# A helical minibinder on the wall of a beta-barrel

The target is an outer membrane protein with a beta-barrel domain, from Bacteroidota. The site spans several strands and neighbouring loops, where aromatic and aliphatic side chains are interspersed with polar ones.

The target sequence, which may be one domain of the protein: MKKNLLYLLLIVPIMGLAQEHSNSITNHEEDLKKIKISLAFSQAYIPSHHLHEESETSQLIPTNGIDIQYNFNHKFFAKWTNELEFLTYNLKNDEGEERVRENAFLSTVTFGYEFYHKLAVIAGVGYEFEKSKDLRVCRLGLEYSFNIGGNWELAPELLYDIKEDSHTAITWGLAIGYRI

The starting design, a 93-residue minibinder that meets the site with two helices: REKELKELKKKLIKIKEEIVMLEMQIAILKIIIKILKKIIKKSDNNGNNKDDRLDIIVIKILIKLLKKMLKELEKMLKKLEKEEKKIEMKIKK

Co-folded model of the target and the binder:
């Protein structure tokens, strides 16, 4: 029986109802567009203590991704990110084992809260898929999002990823989004 | 050895793909920087909107960071182009 899935399905509507009740105080949120689709251009910095000694592989790993964001209201959103890391890099895990990573694919689901005008904190989890080993990921970050004309938005972001027993990454980048 | 040649050709294809992706990312980032510079110019012409002040500060910082990102991407592109040439020479032997 799928009781755990059923409870999750019930929790999501309750959270949406609570947020809708808060928003109804203003009567209309005419500027709120529910969905934003973004292209992301980022660099992931891997601290040197995670890298293989004398690694000439870059400590900066360029990434590109597609983000789908759902805005519950003006302050809360969820974001599904799908990012491809370019280039090969060599790691040394906490136990000294070598690991080569090539073109890792990272998929996360994060929750965001705008705690100050245009500025949000995000947190969530995901997986990084790579042919030698898949890693669970915990993501924390900051995002500043602003309109650049029409339905287009820019969102610089600063992210901190903790990748299961392997390494951490500090990612900075820019997302270009279109609100639907 | 035929097996070695096959592995070199696989590496070459992968490196060519990475080069194209870096070139696209570099081109797009250059366009983004141009757009950001235009946004700053329009803000100067439209006067001082309080709501836009923070956006302008962020944009100025972002332009600096994007230029650093471009420099790093161009370094990576040069490294890959050198590796591409090395592999091409090994294949032609």
């Amino acid at each position: 029986m799928k009781k755990n899935l059923l409870y999750l399905l019930l929790i999501v509507p309750i959270m949406g109802l609570a947020q809708e009740h808060s928003n109804s105080i203003t009567n209309h949120e005419e500027d709120l567009k529910k969905i934003k689709i973004s292209l992301a251009f980022s660099q992931a910095y891997i601290p040197s203590h995670h890298l293989h000694e004398e690694s000439e592989t870059s400590q900066l790993i360029p990434t590109n991704g597609i983000d789908i964001q759902y805005n519950f209201n003006h302050k809360f959103f969820a974001k599904w990110t799908n990012e491809l890391e370019f280039l090969t890099y060599n790691l040394k895990n906490d136990e000294g084992e070598e690991r080569v990573r090539e073109n890792a694919f990272l998929s996360t689901v994060t929750f965001g809260y705008e705690f100050y005008h245009k500025l949000a904190v995000i947190a969530g989890v995901g997986y990084e898929f790579e042919k030698s080993k898949d890693l669970r990921v915990c993501r924390l970050g900051l995002e500043y999002s602003f309109n650049i004309g029409g339905n287009w938005e820019l969102a610089p972001e600063l992210l901190y990823d903790i990748k299961e027993d392997s390494h951490t990454a500090i990612t900075w980048g820019l997302a270009i989004g279109y609100r639907i | 050895r035929e097996k070695e040649l096959k592995e070199l050709k696989k590496k070459l294809i992968k490196i060519k793909e990475e080069i194209v992706m870096l070139e696209m990312q570099i081109a797009i980032l250059k366009i983004i920087i141009k757009i950001l510079k235009k946004i700053i110019k329009k803000s100067d012409n439209n006067g001082n909107n309080k709501d836009d002040r923070l956006d302008i500060i962020v944009i100025k910082i972002l332009i600096k960071l994007l230029k650093k990102m471009l420099k790093e991407l161009e370094k990576m592109l040069k490294k890959l182009e050198k590796e591409e040439k090395k592999i091409e020479m090994k294949i032609k032997k």

All structures here, and all gains or losses in binding, come from computation and have not been checked by experiment. Each variant makes one change to the baseline, the best design so far.

## The barrel wall and the patch around target Y144

What does L62I do in the binder's helix 2? Predicted binding stays about the same, so leucine remains. Leucine rests on target P156, and isoleucine also reaches F146 and L174. Touching more neighbours is not in itself an advantage.

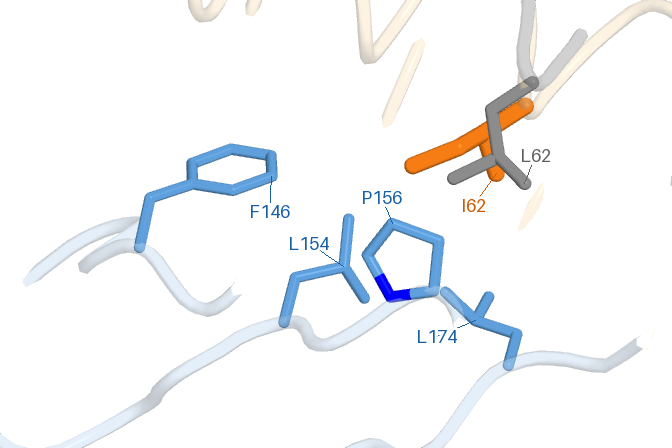
L62I, with the old side chain gray, the new one orange, and target F146, L154, P156 and L174 blue. Here and below, any dashes link polar atoms that lie close in one sampled model; a bond that most other predictions lack is treated as absent in the text.

How does Q25I, in helix 1, fare? The modelled interaction gets much weaker, and the change is dropped. Glutamine grazes target S42, P62, T63 and N64, whereas the variant cannot be placed reliably. This largely polar patch probably disfavours a side chain unable to hydrogen-bond.

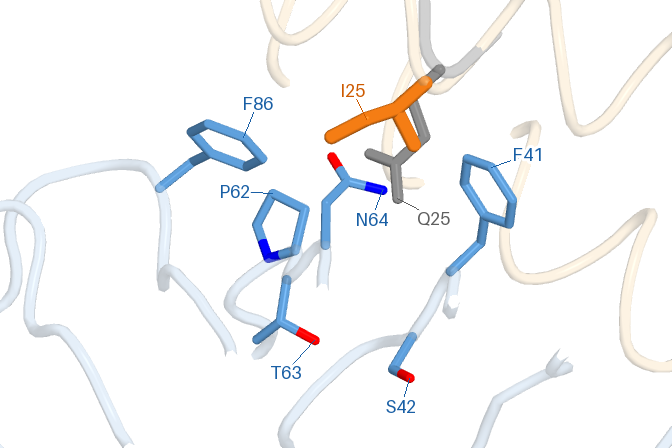
Q25I laid onto the earlier pose, near target F41, S42, P62, T63 and N64.

What follows from reversing a charge on helix 2 with D55K? It is predicted to impair binding severely. Aspartate forms a salt bridge with target K118, hydrogen-bonds to Y144 and lies against F146. Lysine yields no trustworthy pose, plausibly because it sets one positive charge against another. Aspartate stays.

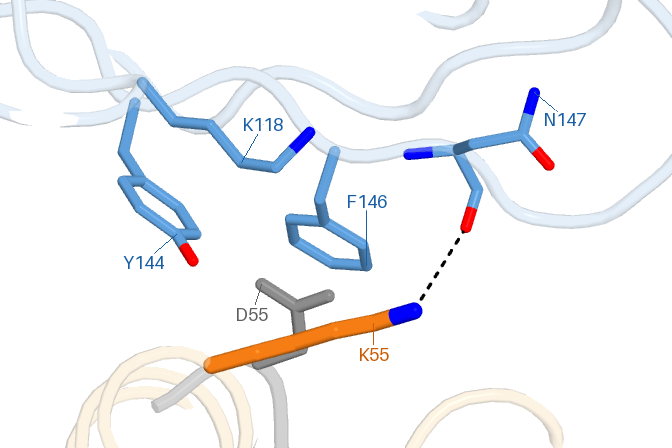
D55K beside target K118, Y144, F146 and N147.

Does shortening the neighbouring residue with L54V matter? The modelled interaction is essentially unchanged, and the baseline stands. Both side chains lean on target Y144, so the smaller valine apparently covers the ring well enough.

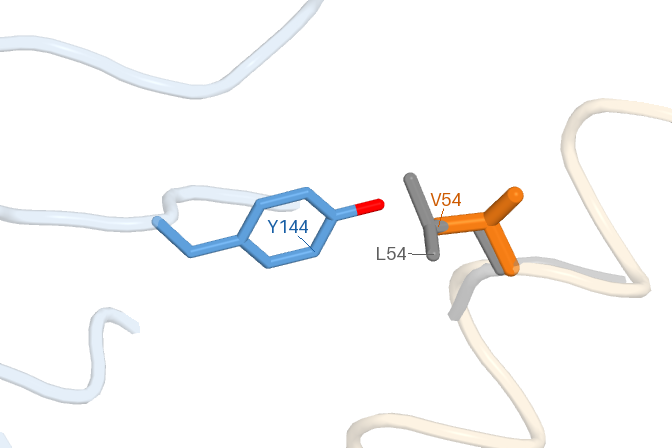
L54V beside target Y144.

And if D55L makes position 55 hydrophobic? Predicted binding falls sharply, and the variant is discarded. No dependable pose emerges. Leucine is similar to aspartate in shape but cannot pair with target K118 or hydrogen-bond to Y144 through its side chain. Together with D55K, this suggests that those polar bonds matter, beyond simply avoiding repulsion.

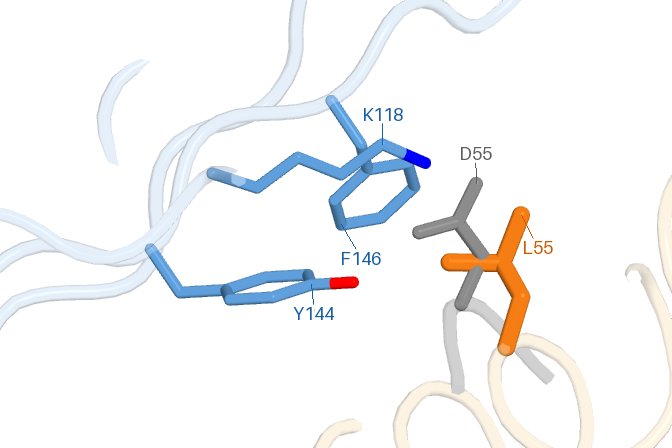
D55L laid onto the earlier pose, with target K118, Y144 and F146.

## The loop edge and the central strands

What happens when K14Q removes a charge from helix 1? Predicted binding holds roughly steady, and lysine is retained. Its salt bridge to target E102 and hydrogen bond to N103 give way to a faint touch on E102. This loop contact seems dispensable, perhaps because water competes for the same groups.

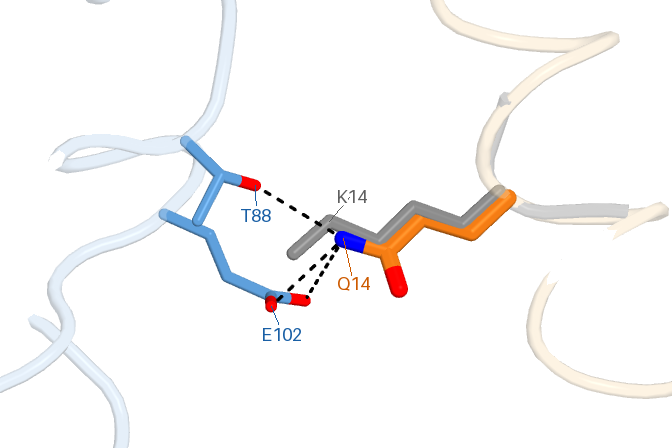
K14Q near target T88 and E102, with the old binder laid onto the new pose.

What about an aromatic ring in helix 2, through L62F? The modelled interaction is about as strong as before, so the change is not kept. Phenylalanine preserves the contact with target P156 and adds W172, G173 and L174. Position 62 appears to accept several hydrophobic shapes equally well.

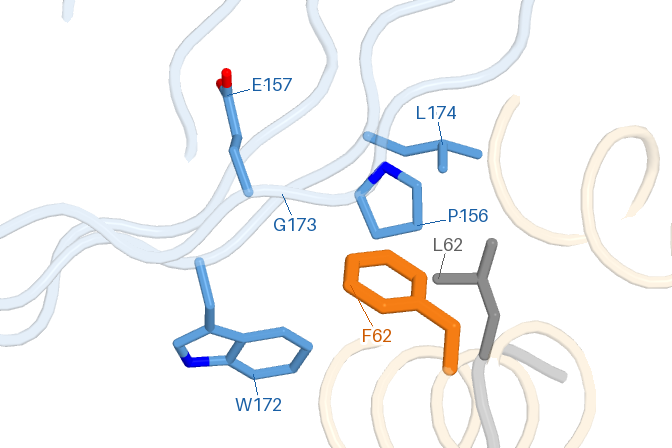
L62F among target P156, W172, G173 and L174.

How does Q25H compare with the baseline? It is predicted to improve binding and becomes the new baseline. Where glutamine only skims the surface, histidine settles against target F41, P62 and F86 and hydrogen-bonds to N64. Binder E18 also gains a hydrogen bond to target T88. A polar ring likely suits this mixed patch by offering both packing and the hydrogen bonding that isoleucine lacks.

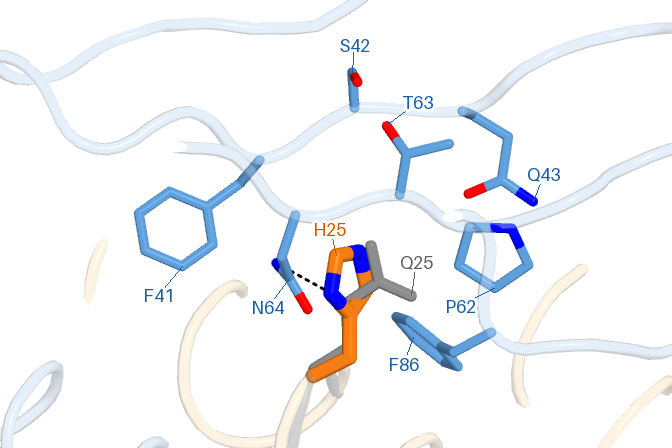
Q25H near target F41, P62, N64 and F86, with the old binder laid onto the new pose.

## The first turns of helix 2

What comes of D51Y? Predicted binding hardly moves, and aspartate remains. In the current baseline it just brushes target K118, while tyrosine lies against F146. Binder D52 also picks up bonds to target H117 and K118, yet the rearrangement brings no clear benefit.

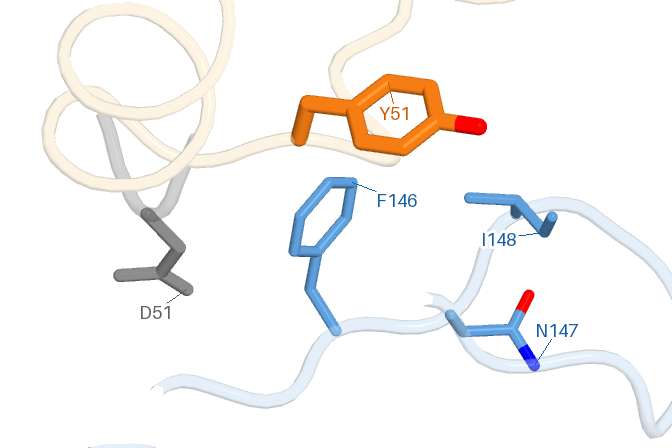
D51Y near target F146, N147 and I148, with the old binder laid onto the new pose.

Two turns along, what does V58K do? The modelled interaction becomes far weaker, so valine stays. Valine sits against target Y144, and the lysine variant has no reliable placement. A long, charged side chain is probably hard to accommodate where a compact hydrophobic one meets the ring.

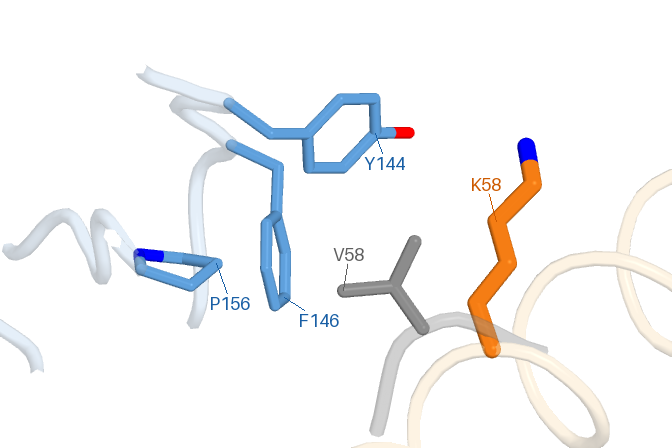
V58K laid onto the earlier pose, with target Y144, F146 and P156.

## Target F41, W172 and the flanking strands

Back on helix 1, what is the effect of L29Y? The modelled interaction gets stronger, and the baseline now carries Q25H+L29Y. Leucine scarcely reaches target F41. Tyrosine packs against F41 and Q43 and hydrogen-bonds to both Q43 and the F41 backbone, so its reach and hydroxyl seem to fit this spot. Binder H25 trades target P62 and F86 for S42, and binder L36 gains contact with target F146 and L154.

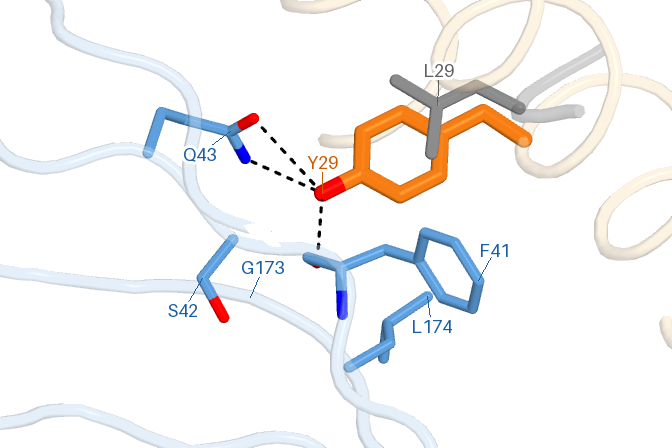
L29Y among target F41, S42, Q43 and L174.

Does E72S, late in helix 2, make a difference? It is predicted to impair binding and is set aside. Glutamate and serine both make only glancing contact with target L60, so the local contacts do not explain the result. Far away, binder K14 loses its hydrogen bond to target N103, but K14Q loses that too without a clear penalty.

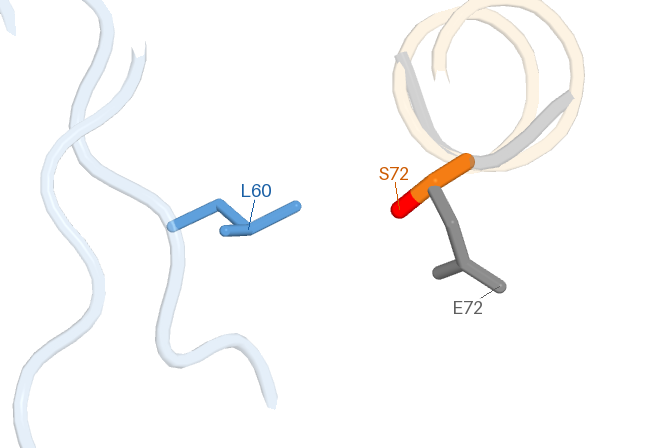
E72S near target L60, with the old binder laid onto the new pose.

What if I28R puts arginine in helix 1? Predicted binding drops steeply, and isoleucine is kept. Packing against target F41 is replaced by a hydrogen bond to N64, the binder shifts, and its H25 loses contact with F41 as well. The new polar bond apparently cannot make up for uncovering that aromatic surface.

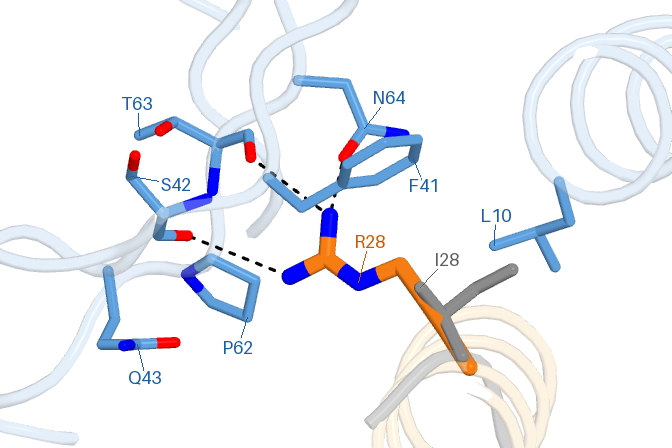
I28R near target F41, P62 and N64, with the old binder laid onto the new pose.

How does swapping isomers with L54I turn out? The modelled interaction gets weaker, leaving the baseline as it is. Either residue contacts target Y144, but hydrogen bonds are lost between binder D55 and target Y144, and between binder E18 and target T88. Isoleucine may nudge the helix out of place. Branching near the backbone cannot be the whole reason, since valine is tolerated.

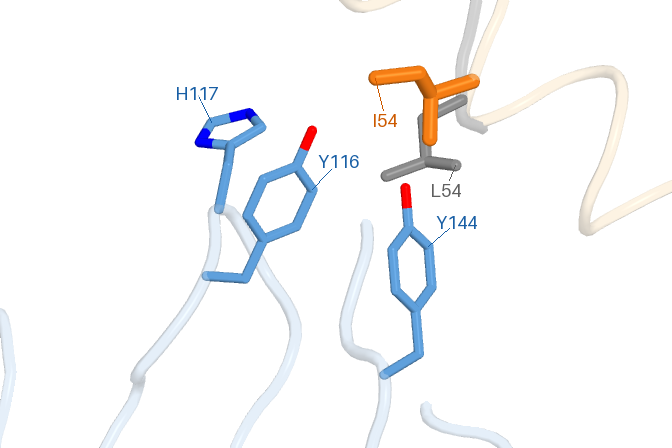
L54I beside target Y116, H117 and Y144.

What does M69D bring to helix 2? It is predicted to impair binding and is not carried forward. Aspartate keeps methionine's contacts with target Q43, L60 and W172 and adds hydrogen bonds to Y45 and W172. The cost of partly burying a negative charge may outweigh these bonds.

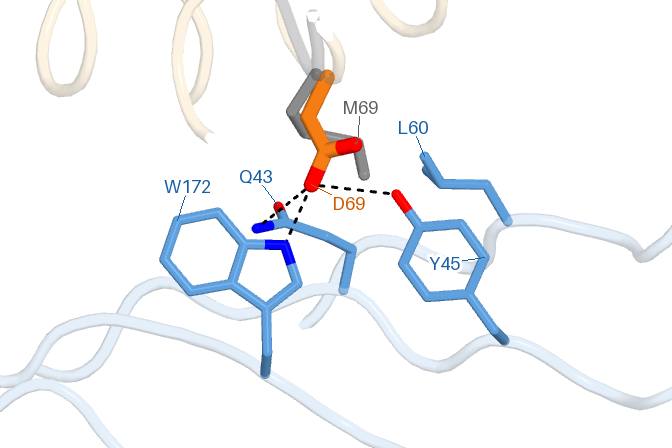
M69D near target Q43, Y45, L60 and W172, with the old binder laid onto the new pose.

And M69T at the same position? The modelled interaction gets stronger, and threonine joins the baseline. It gives up methionine's packing against target L60 and W172, still touches Q43, and hydrogen-bonds to W172. The contrast with aspartate suggests that this bond pays off when it comes without a charge. Elsewhere, binder Y29 gains contact with target L174, and binder K14 hydrogen-bonds to the backbone of target F86.

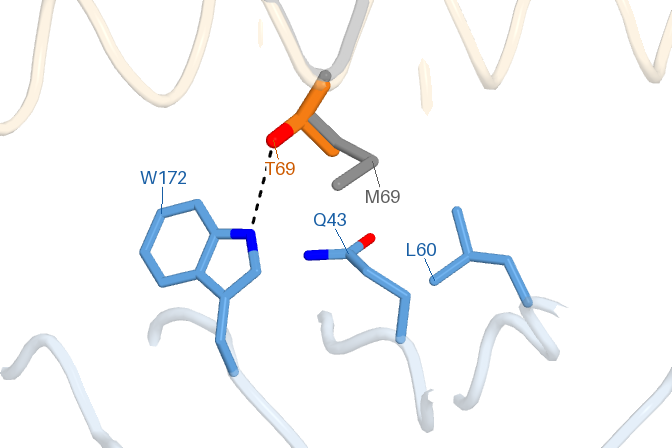
M69T beside target Q43, L60 and W172.

## The whole interface

The best design overall is Q25H+L29Y+M69T. It is predicted to bind far better than the starting design, and its interface is modelled with confidence.

Its sequence: REKELKELKKKLIKIKEEIVMLEMHIAIYKIIIKILKKIIKKSDNNGNNKDDRLDIIVIKILIKLLKKTLKELEKMLKKLEKEEKKIEMKIKK

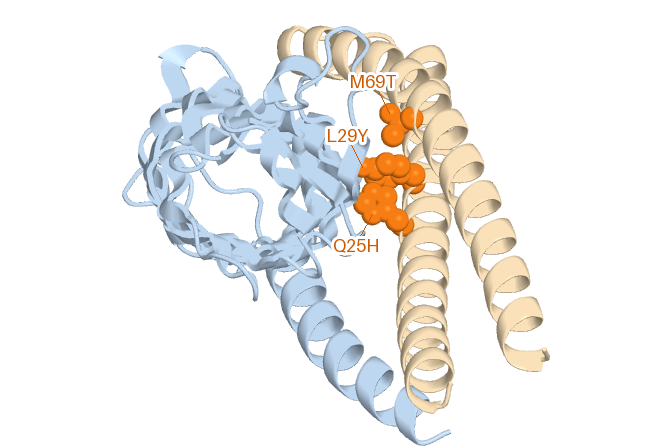
The final complex, with the target pale blue, the binder pale orange and the side chains of Q25H+L29Y+M69T as orange spheres.

So what does this target want from a binder? Around target F41, Q43, N64 and W172, the predictions favour side chains that both pack and hydrogen-bond: histidine at binder position 25, tyrosine at 29 and threonine at 69. They also favour hydrophobic binder residues at 28 and 58, against target F41 and Y144 respectively, and aspartate at 55, paired with target K118 and Y144.

Binder positions 14, 51 and 62 tolerate the substitutions tried. Position 54 does better with leucine or valine than with isoleucine, and 72 with glutamate than with serine. Above all, the predictions argue against replacing binder D55, placing a positive charge at 28 or 58, or making 25 purely hydrophobic. Less strongly, they disfavour aspartate at 69, even though it adds hydrogen bonds.